Scientist: The target is the inner membrane protein DUF1819: MQNLEYSAGAVSKGFWFQEFKKYTEMIKIGKTEGEIRELQERENILMASSPSYGKRIISEISKRRKVLSKEIVKLFFDLDISNQKLINLLGIMITDRLFFEYIYEVYRENIILGTKDFEDSSTRIFFKNKSEQSKKVAGFTEQTKKRLGTAYKTYLKEANLLEEENGILIYHKPIMDLQLEAEMKKPSFYSYFKALTGVA
The starting nanobody, numbered sequentially along its chain, is: QVQLQESGGGLVQPGGSLRLSCAASGSISRIVIMGWYRQAPGKQREPVAISFLGTPSGYAEPVKGRFTISRDNAQNKVYLQMNSLKPEDTAVYYCWLLGSRAPPGSWGQGTQVTVSS

Predicted starting complex, target first:
């Protein structure tokens, strides 16, 4: 499943939770992904500030949706907002190998250790180690790595896995709905389930 | 076939208010998305406000804080409350509905809104 090349694409990709919800709503009412793309191109249904930005959002959200099972998509609107955000995060983890490894090697490890405070040093160490393992990551500029770290932190905050309290970021475990948990324990999602929960 | 019938347009002075209504009838899917688009003279039709079912309503930037979309799901009606109207809001306003059946969305005939002293 995960032989994707490392990408710095997260620097230009928002969490886009509201757009992900709107896209999923259109799927639920029976639109195909091709029809949704046409609606955005012709009618600007997402109200994007430019055609190129709207196309970029649709392209990314389509990729996130395609890697989710039918069962997870069916659950989406039956879940609370926090679990809906976890589904969007799952789509990002499956489609962005470098971010998935950040969750697995930084977030998961700190959850297992019981660490309370998020430290930016964890992110710097992650990129140092990845640069030693990958020419692609070693080739990223320091500015790119800093922007990636900011993007990853934003994804974790948007997904309620980091919470800001008095200027300090605190790690939180997700509280998964039992139905979502059951779907994520299936073989194709199990590595992402481990990344988010810390289980062995 | 879906029929969309707008009402509430007219001439109003700058700073005034109008409330547009739209009723959908015919072969309507159980779940629909409804909204408002507008087309000013010489411009492309653009979205104004769209009421999604499970997501907060979206508003075009020029109308945020001045326009409010609301809907009556039981009757398949959608409303647009337009406050603090400006001459730039002058356009034909179209009701729009996206249902499960035929793509793309369905359009009303349009209602003229003119903001002029």
């Amino acid at each position: 499943m995960q032989n994707l090349e490392y990408s710095a694409g997260a620097v230009s990709k928002g969490f886009w939770f509201q757009e992900f919800k709107k896209y999923t709503e259109m799927i639920k009412i029976g639109k195909t992904e091709g029809e949704i793309r046409e609606l955005q191109e012709r009618e600007n249904i997402l109200m994007a500030s430019s055609p190129s930005y709207g196309k970029r959002i649709i392209s990314e959200i389509s990729k996130r949706r395609k890697v989710l099972s039918k069962e997870i998509v069916k659950l989406f609107f039956d879940l609370d907002i926090s679990n809906q955000k976890l589904i969007n995060l799952l789509g990002i983890m499956i489609t962005d190998r470098l971010f998935f490894e950040y969750i697995y090697e930084v977030y998961r490890e700190n959850i297992i250790l019981g660490t309370k405070d998020f430290e930016d040093s964890s992110t710097r160490i992650f990129f140092k180690n990845k640069s030693e393992q990958s020419k692609k990551v070693a080739g990223f500029t320091e500015q790119t790595k800093k922007r990636l770290g900011t993007a990853y932190k934003t994804y974790l905050k948007e997904a309620n896995l980091l919470e800001e309290e008095n200027g300090i970021l605190i790690y939180h475990k997700p509280i998964m709905d039992l139905q979502l948990e059951a779907e994520m324990k299936k073989p194709s999602f199990y590595s992402y389930f481990k990344a988010l929960t810390g289980v062995a | 076939q879906v029929q969309l019938q707008e009402s509430g347009g007219g001439l109003v002075q700058p700073g005034g208010s109008l409330r547009l209504s739209c009723a959908a009838s015919g072969s309507i899917s159980r779940i629909v998305i409804m909204g408002w688009y507008r087309q000013a003279p010489g411009k492309q039709r653009e979205p104004v406000a769209i009421s999604f079912l499970g997501t907060p309503s979206g508003y075009a930037e020029p109308v945020k804080g001045r326009f409010t979309i609301s809907r009556d799901n039981a009757q398949n009606k959608v409303y647009l409350q337009m406050n603090s109207l400006k001459p730039e809001d002058t356009a034909v306003y179209y009701c729009w509905l996206l249902g499960s059946r035929a793509p793309p969305g369905s359009w009303g005939q349009g209602t003229q809104v003119t903001v002029s002293s």

Colleague: All the structures and effects we discuss are computational predictions about the binding interface, not measurements.

Scientist: In the first trial, does the S100H variant hold on to the target more tightly?

Colleague: Seemingly not; its predicted grip stays similar. S100, in the binder's CDR3, rests against the target's I29. Histidine keeps that contact and adds a hydrogen bond to the I29 backbone, but this brings no clear gain, so the starting design remains the parent sequence.

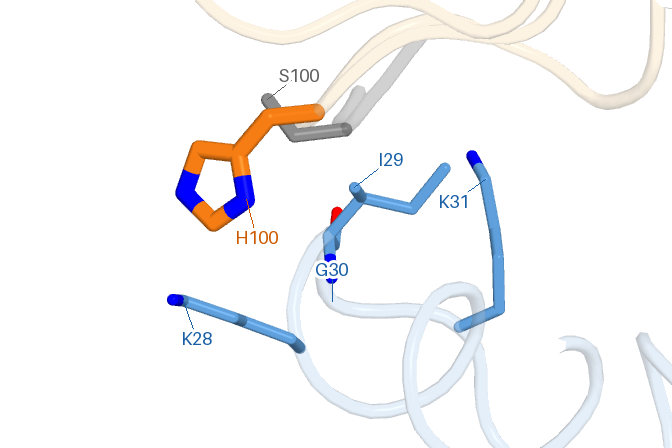
S100H beside the target's K28, I29, G30 and K31, with the old side chain gray, the new one orange and target residues blue. These views use one predicted model apiece and draw its polar contacts as dashes; some don't hold up in repeat predictions, and the text doesn't count them.

Scientist: With F52W/P103V, would the binder hold the target more firmly?

Colleague: Yes, more firmly in the prediction, and this becomes the parent sequence. In CDR2, tryptophan meets the same target residues as phenylalanine: K22, E25, M26 and I45. Its larger ring may cover that partly hydrophobic patch more fully. In CDR3, P103 only grazes the target's K31, whereas valine lies against K31 and E35. Either mutation could account for the gain.

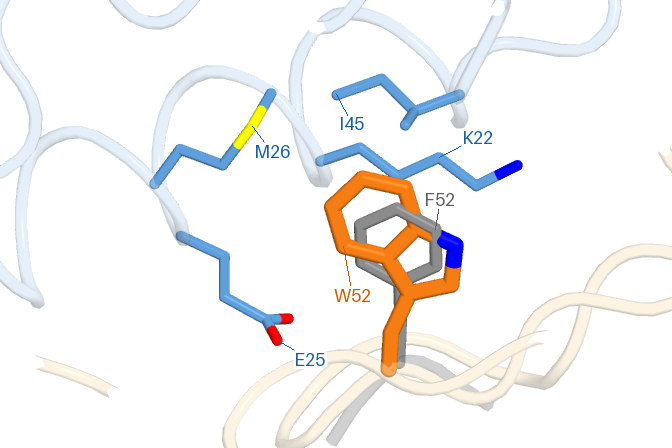
F52W with the target's K22, E25, M26 and I45.

Scientist: Is the I50E version a better binder than the parent sequence?

Colleague: No, it's predicted to be far poorer. I50, in CDR2, sits against I45 and M47 in a target loop. Glutamate forms a salt bridge with the target's K22 but gives up I45, and the binder's L53 and T55 lose their backbone hydrogen bonds to the target's E25. A charge on this hydrophobic patch probably costs more than the salt bridge returns.

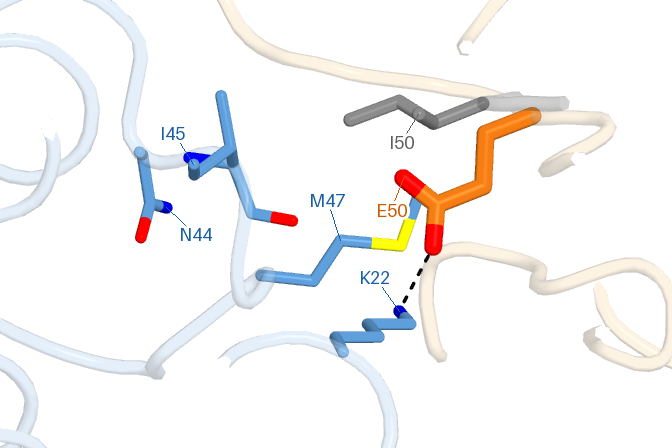
I50E with the target's K22, N44, I45 and M47.

Scientist: Could V103W boost binding?

Colleague: No, predicted binding stays level, so valine stays. Tryptophan keeps the contact with the target's E35 and trades K31 for E38 and L39. There seems to be room for bulk here, but little reward for it.

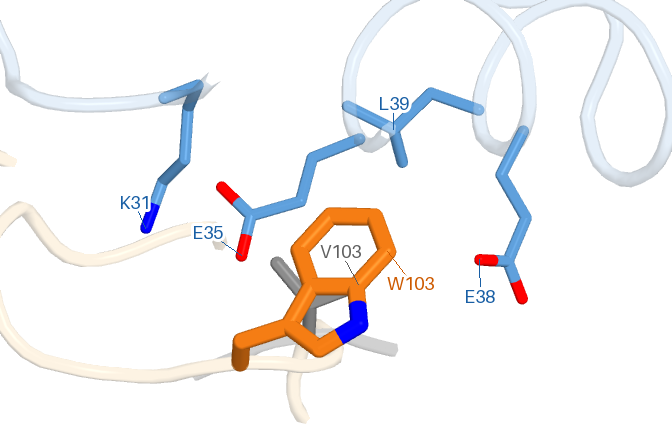
V103W with the target's K31, E35, E38 and L39.

Scientist: Does the W52I/G99N variant grip more tightly?

Colleague: Seemingly not; its modelled grip loosens. Isoleucine at 52 no longer reaches the target's I45, and the binder's L53 and G54 lose their backbone hydrogen bonds to E25. In CDR3, G99 has a backbone hydrogen bond to the target's K31, which asparagine merely brushes. Both loops give something up, so I can't assign the loss to one mutation.

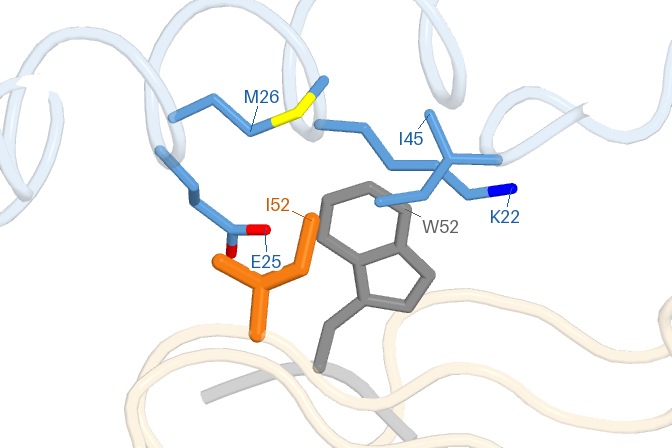
W52I with the target's K22, E25, M26 and I45.

Scientist: Would V32I give a firmer hold?

Colleague: No, the predicted hold is about as firm as before, and the parent sequence stands. This CDR1 residue leans on the target's I29 as either valine or isoleucine, and the extra carbon finds no new partner.

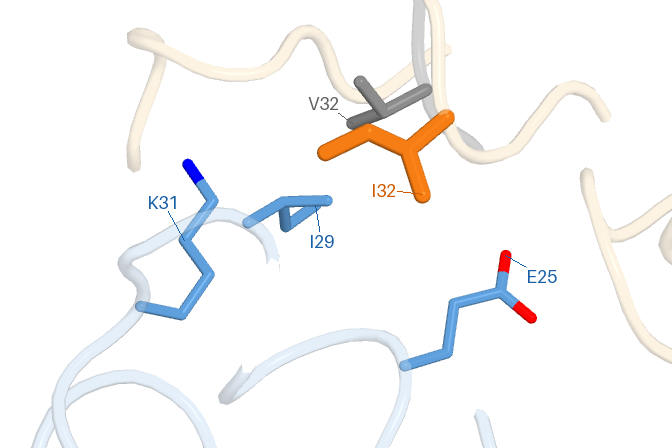
V32I with the target's E25, I29 and K31.

Scientist: Does P56R/S100W make a better binder?

Colleague: No, a far poorer one by prediction, with no reliable placement on the target. In the parent sequence, P56 in CDR2 skims the target's Q18, K21 and K22, while the backbone of S100 hydrogen-bonds to K31. Arginine might be repelled by those lysines, losing proline might loosen the loop, or tryptophan might crowd CDR3. Without a dependable structure, these remain guesses.

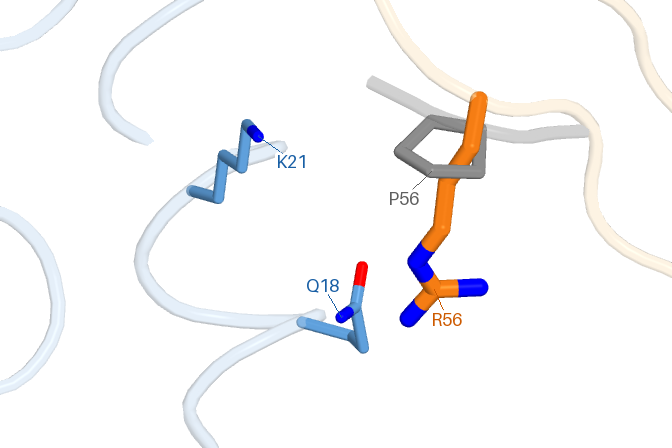
P56R, laid onto the parent sequence's pose, with the target's Q18 and K21.

Scientist: Could G58S strengthen binding?

Colleague: Yes, it likely does in the model, and it's carried forward. G58, in CDR2, makes only glancing contact with the target's K22 and M47. Serine hydrogen-bonds to K22 and nestles against M47, so a small polar side chain appears to fill unused space. Meanwhile, packing against the target's E43 passes from the binder's W96 to its W107.

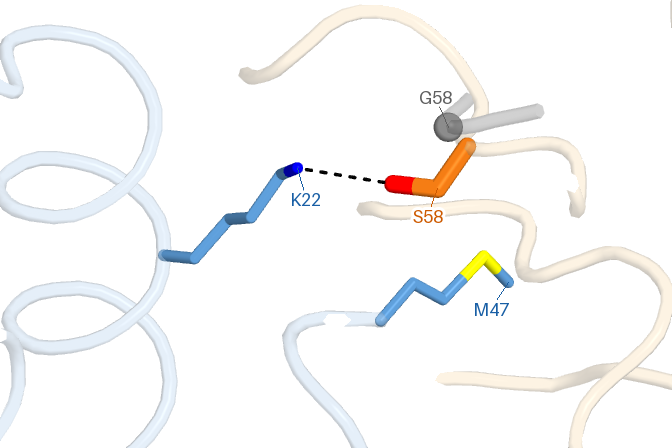
G58S with the target's K22 and M47.

Scientist: Does the P104R variant hold on more tightly?

Colleague: Seemingly not; the computed grip is similar, so proline stays. P104, in CDR3, touches the target's E43. Arginine lies against the target's R42 instead, bringing like charges together. The new contact may offset the repulsion.

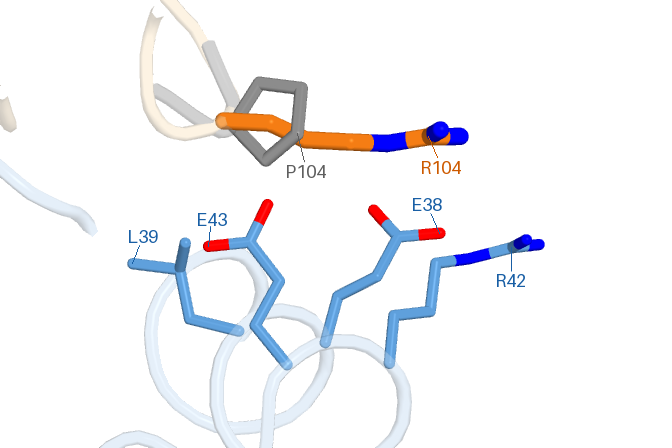
P104R with the target's E38, L39, R42 and E43.

Scientist: With T55A/G99L, would the hold be firmer?

Colleague: No, it's predicted to be less firm. T55, in CDR2, sits against the target's K21 and K22 and hydrogen-bonds to E25 through both backbone and side chain. Alanine keeps everything except the side-chain bond, while leucine at 99 preserves the backbone bond to K31. The missing hydroxyl is a plausible cause, but replacing a flexible glycine could also matter.

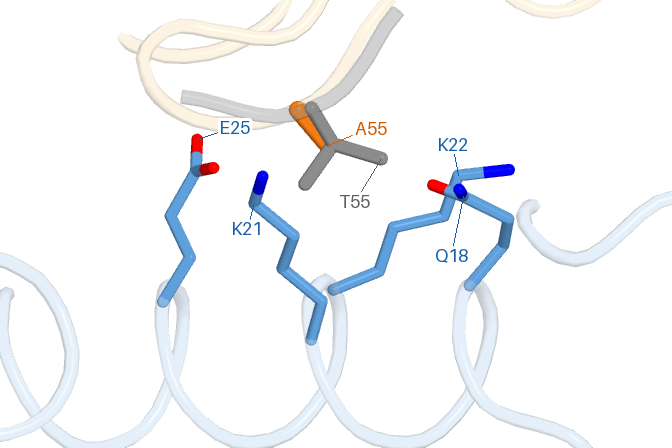
T55A with the target's Q18, K21, K22 and E25.

Scientist: Is L98V/V103I a better binder than the parent sequence?

Colleague: No, they're predicted to be on par, and neither mutation is kept. L98, in CDR3, reaches the target's M26, I29, K31 and L39, while the shorter valine retains only L39. Isoleucine at 103 keeps E35 and adds K31. That might compensate, but the contacts don't really explain why shortening L98 costs so little.

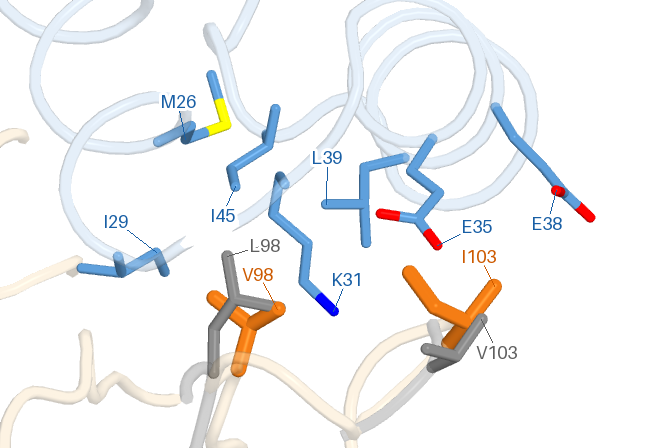
L98V/V103I with the target's M26, I29, K31, E35, E38, L39 and I45.

Scientist: Could I31M/W52L boost binding?

Colleague: No, it likely reduces binding, and the predicted drop is large. I31, in CDR1, rests on the target's I29, but methionine finds no stable partner. Leucine at 52 loses I45, and binder residues 53 to 55 lose their backbone bonds to E25. This echoes the W52I variant and suggests that a large ring helps seat CDR2, though neither trial changes 52 alone.

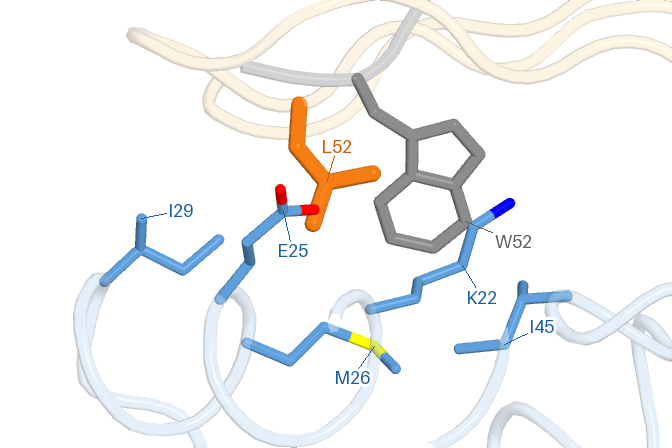
W52L with the target's K22, E25, M26, I29 and I45.

Scientist: Does the S58V/W96Y variant hold the target more tightly?

Colleague: Seemingly not; its predicted grip is far looser. Valine at 58 keeps the target's M47 but has no hydroxyl for K22. W96, in CDR3, hydrogen-bonds to the target's E43 and covers I45, whereas tyrosine only rests against E43. The binder's Y37 also loses its packing with E43, and W52 and L53 lose contacts with E25. The disturbance spreads widely, and either mutation could contribute.

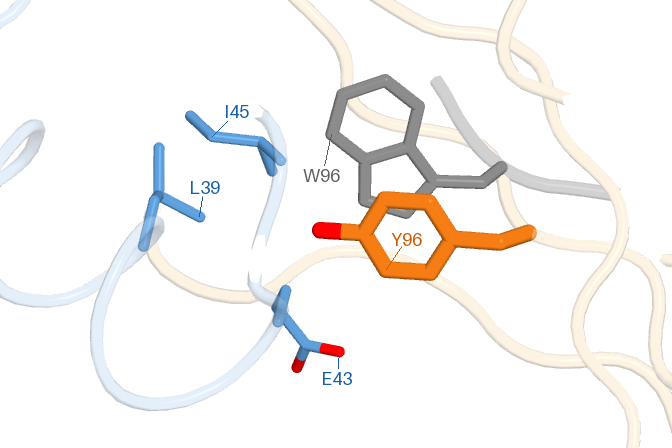
W96Y with the target's L39, E43 and I45.

Scientist: Would G54T/R101G make the hold firmer?

Colleague: Yes, firmer in the prediction, giving a new parent sequence. In CDR2, threonine keeps G54's backbone bond to the target's E25 and adds one from its hydroxyl, a good partner for a carboxylate. In CDR3, R101 has little contact with the target's K31, while glycine bonds to it through the backbone, taking over from the binder's A102. Removing a positive charge near that lysine may also help, but the two effects can't be separated.

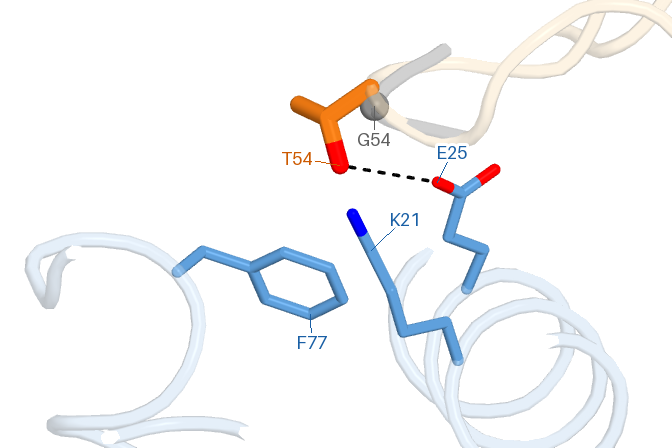
G54T with the target's K21, E25 and F77.

Scientist: Is the T55K version a better binder?

Colleague: No, it's predicted to be far poorer, and it has no trustworthy bound position. Lysine might seem a match for the target's E25, but threonine already bonds to that residue while lying against K21 and K22. A long, positive side chain probably fits badly beside those lysines, and it also removes the hydroxyl.

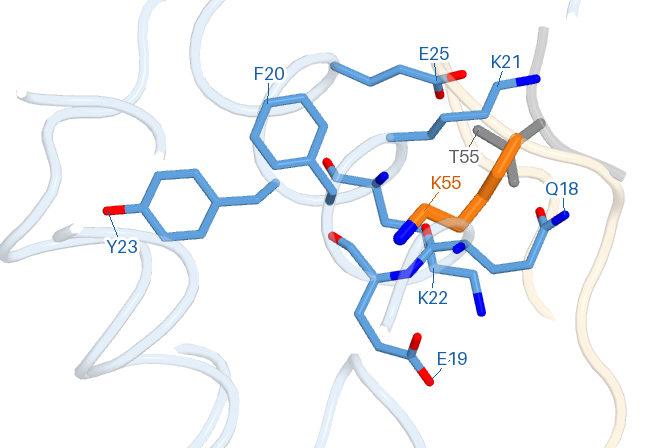
T55K, laid onto the parent sequence's pose, with the target's Q18, E19, F20, K21, K22, Y23 and E25.

Scientist: Could W52E/L53K improve binding?

Colleague: No, predicted binding falls sharply, and the variant finds no convincing docking arrangement. In the parent sequence, W52 spans the target's K22, E25, M26 and I45, while L53 lies against E25 and bonds to it through the backbone. Swapping both hydrophobic side chains for charged ones plausibly undoes the seating of CDR2, though their separate roles are unresolved.

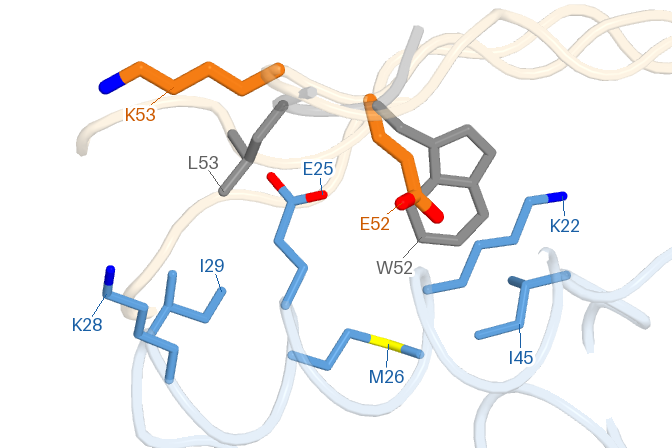
W52E/L53K with the target's K22, E25, M26, K28, I29 and I45.

Scientist: Which design comes out best overall?

Colleague: The one carrying F52W/G54T/G58S/R101G/P103V, which has a confidently modelled interface and is predicted to bind far better than the start: QVQLQESGGGLVQPGGSLRLSCAASGSISRIVIMGWYRQAPGKQREPVAISWLTTPSSYAEPVKGRFTISRDNAQNKVYLQMNSLKPEDTAVYYCWLLGSGAVPGSWGQGTQVTVSS

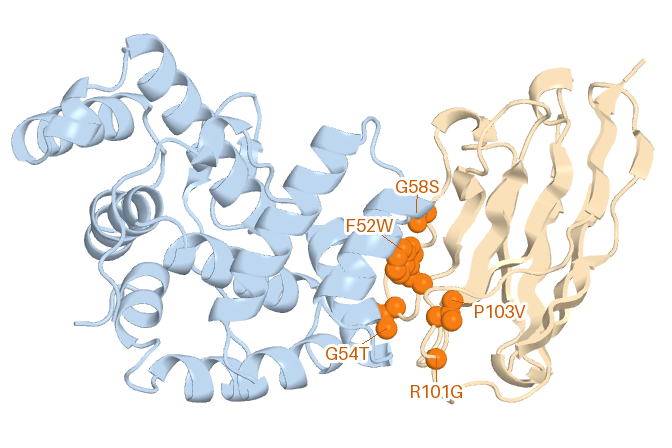
The final complex, with the target pale blue, the binder pale orange and side chains that differ from the start as orange spheres.

Scientist: So what does this target want from a binder?

Colleague: The predictions favor hydrophobic cover for its M26, I29, L39, I45 and M47, with hydrogen bonds alongside. On the binder, that means isoleucine at 50, a large aromatic ring at 52 and tryptophan at 96, all meeting I45, with I31 and I33 against I29.

They also favor threonines at 54 and 55, which join the backbone of L53 in bonding to the target's helical E25. Losing backbone bonds to E25 is a recurring feature of poorer variants. Serine suits 58, although in the final model it touches M47 without the bond to K22. Glycines at 99 and 101 offer backbone bonds to the target's K31, while the binder's W96 and framework Y37 engage E43.

Binder positions 32, 103 and 104 tolerate the alternatives tried on their own, as 100 does histidine, without clear gain. The predictions argue against a smaller aliphatic side chain at 52 and against new charges in CDR2, especially glutamate at 50 or lysine at 55, even when an opposite charge lies close by.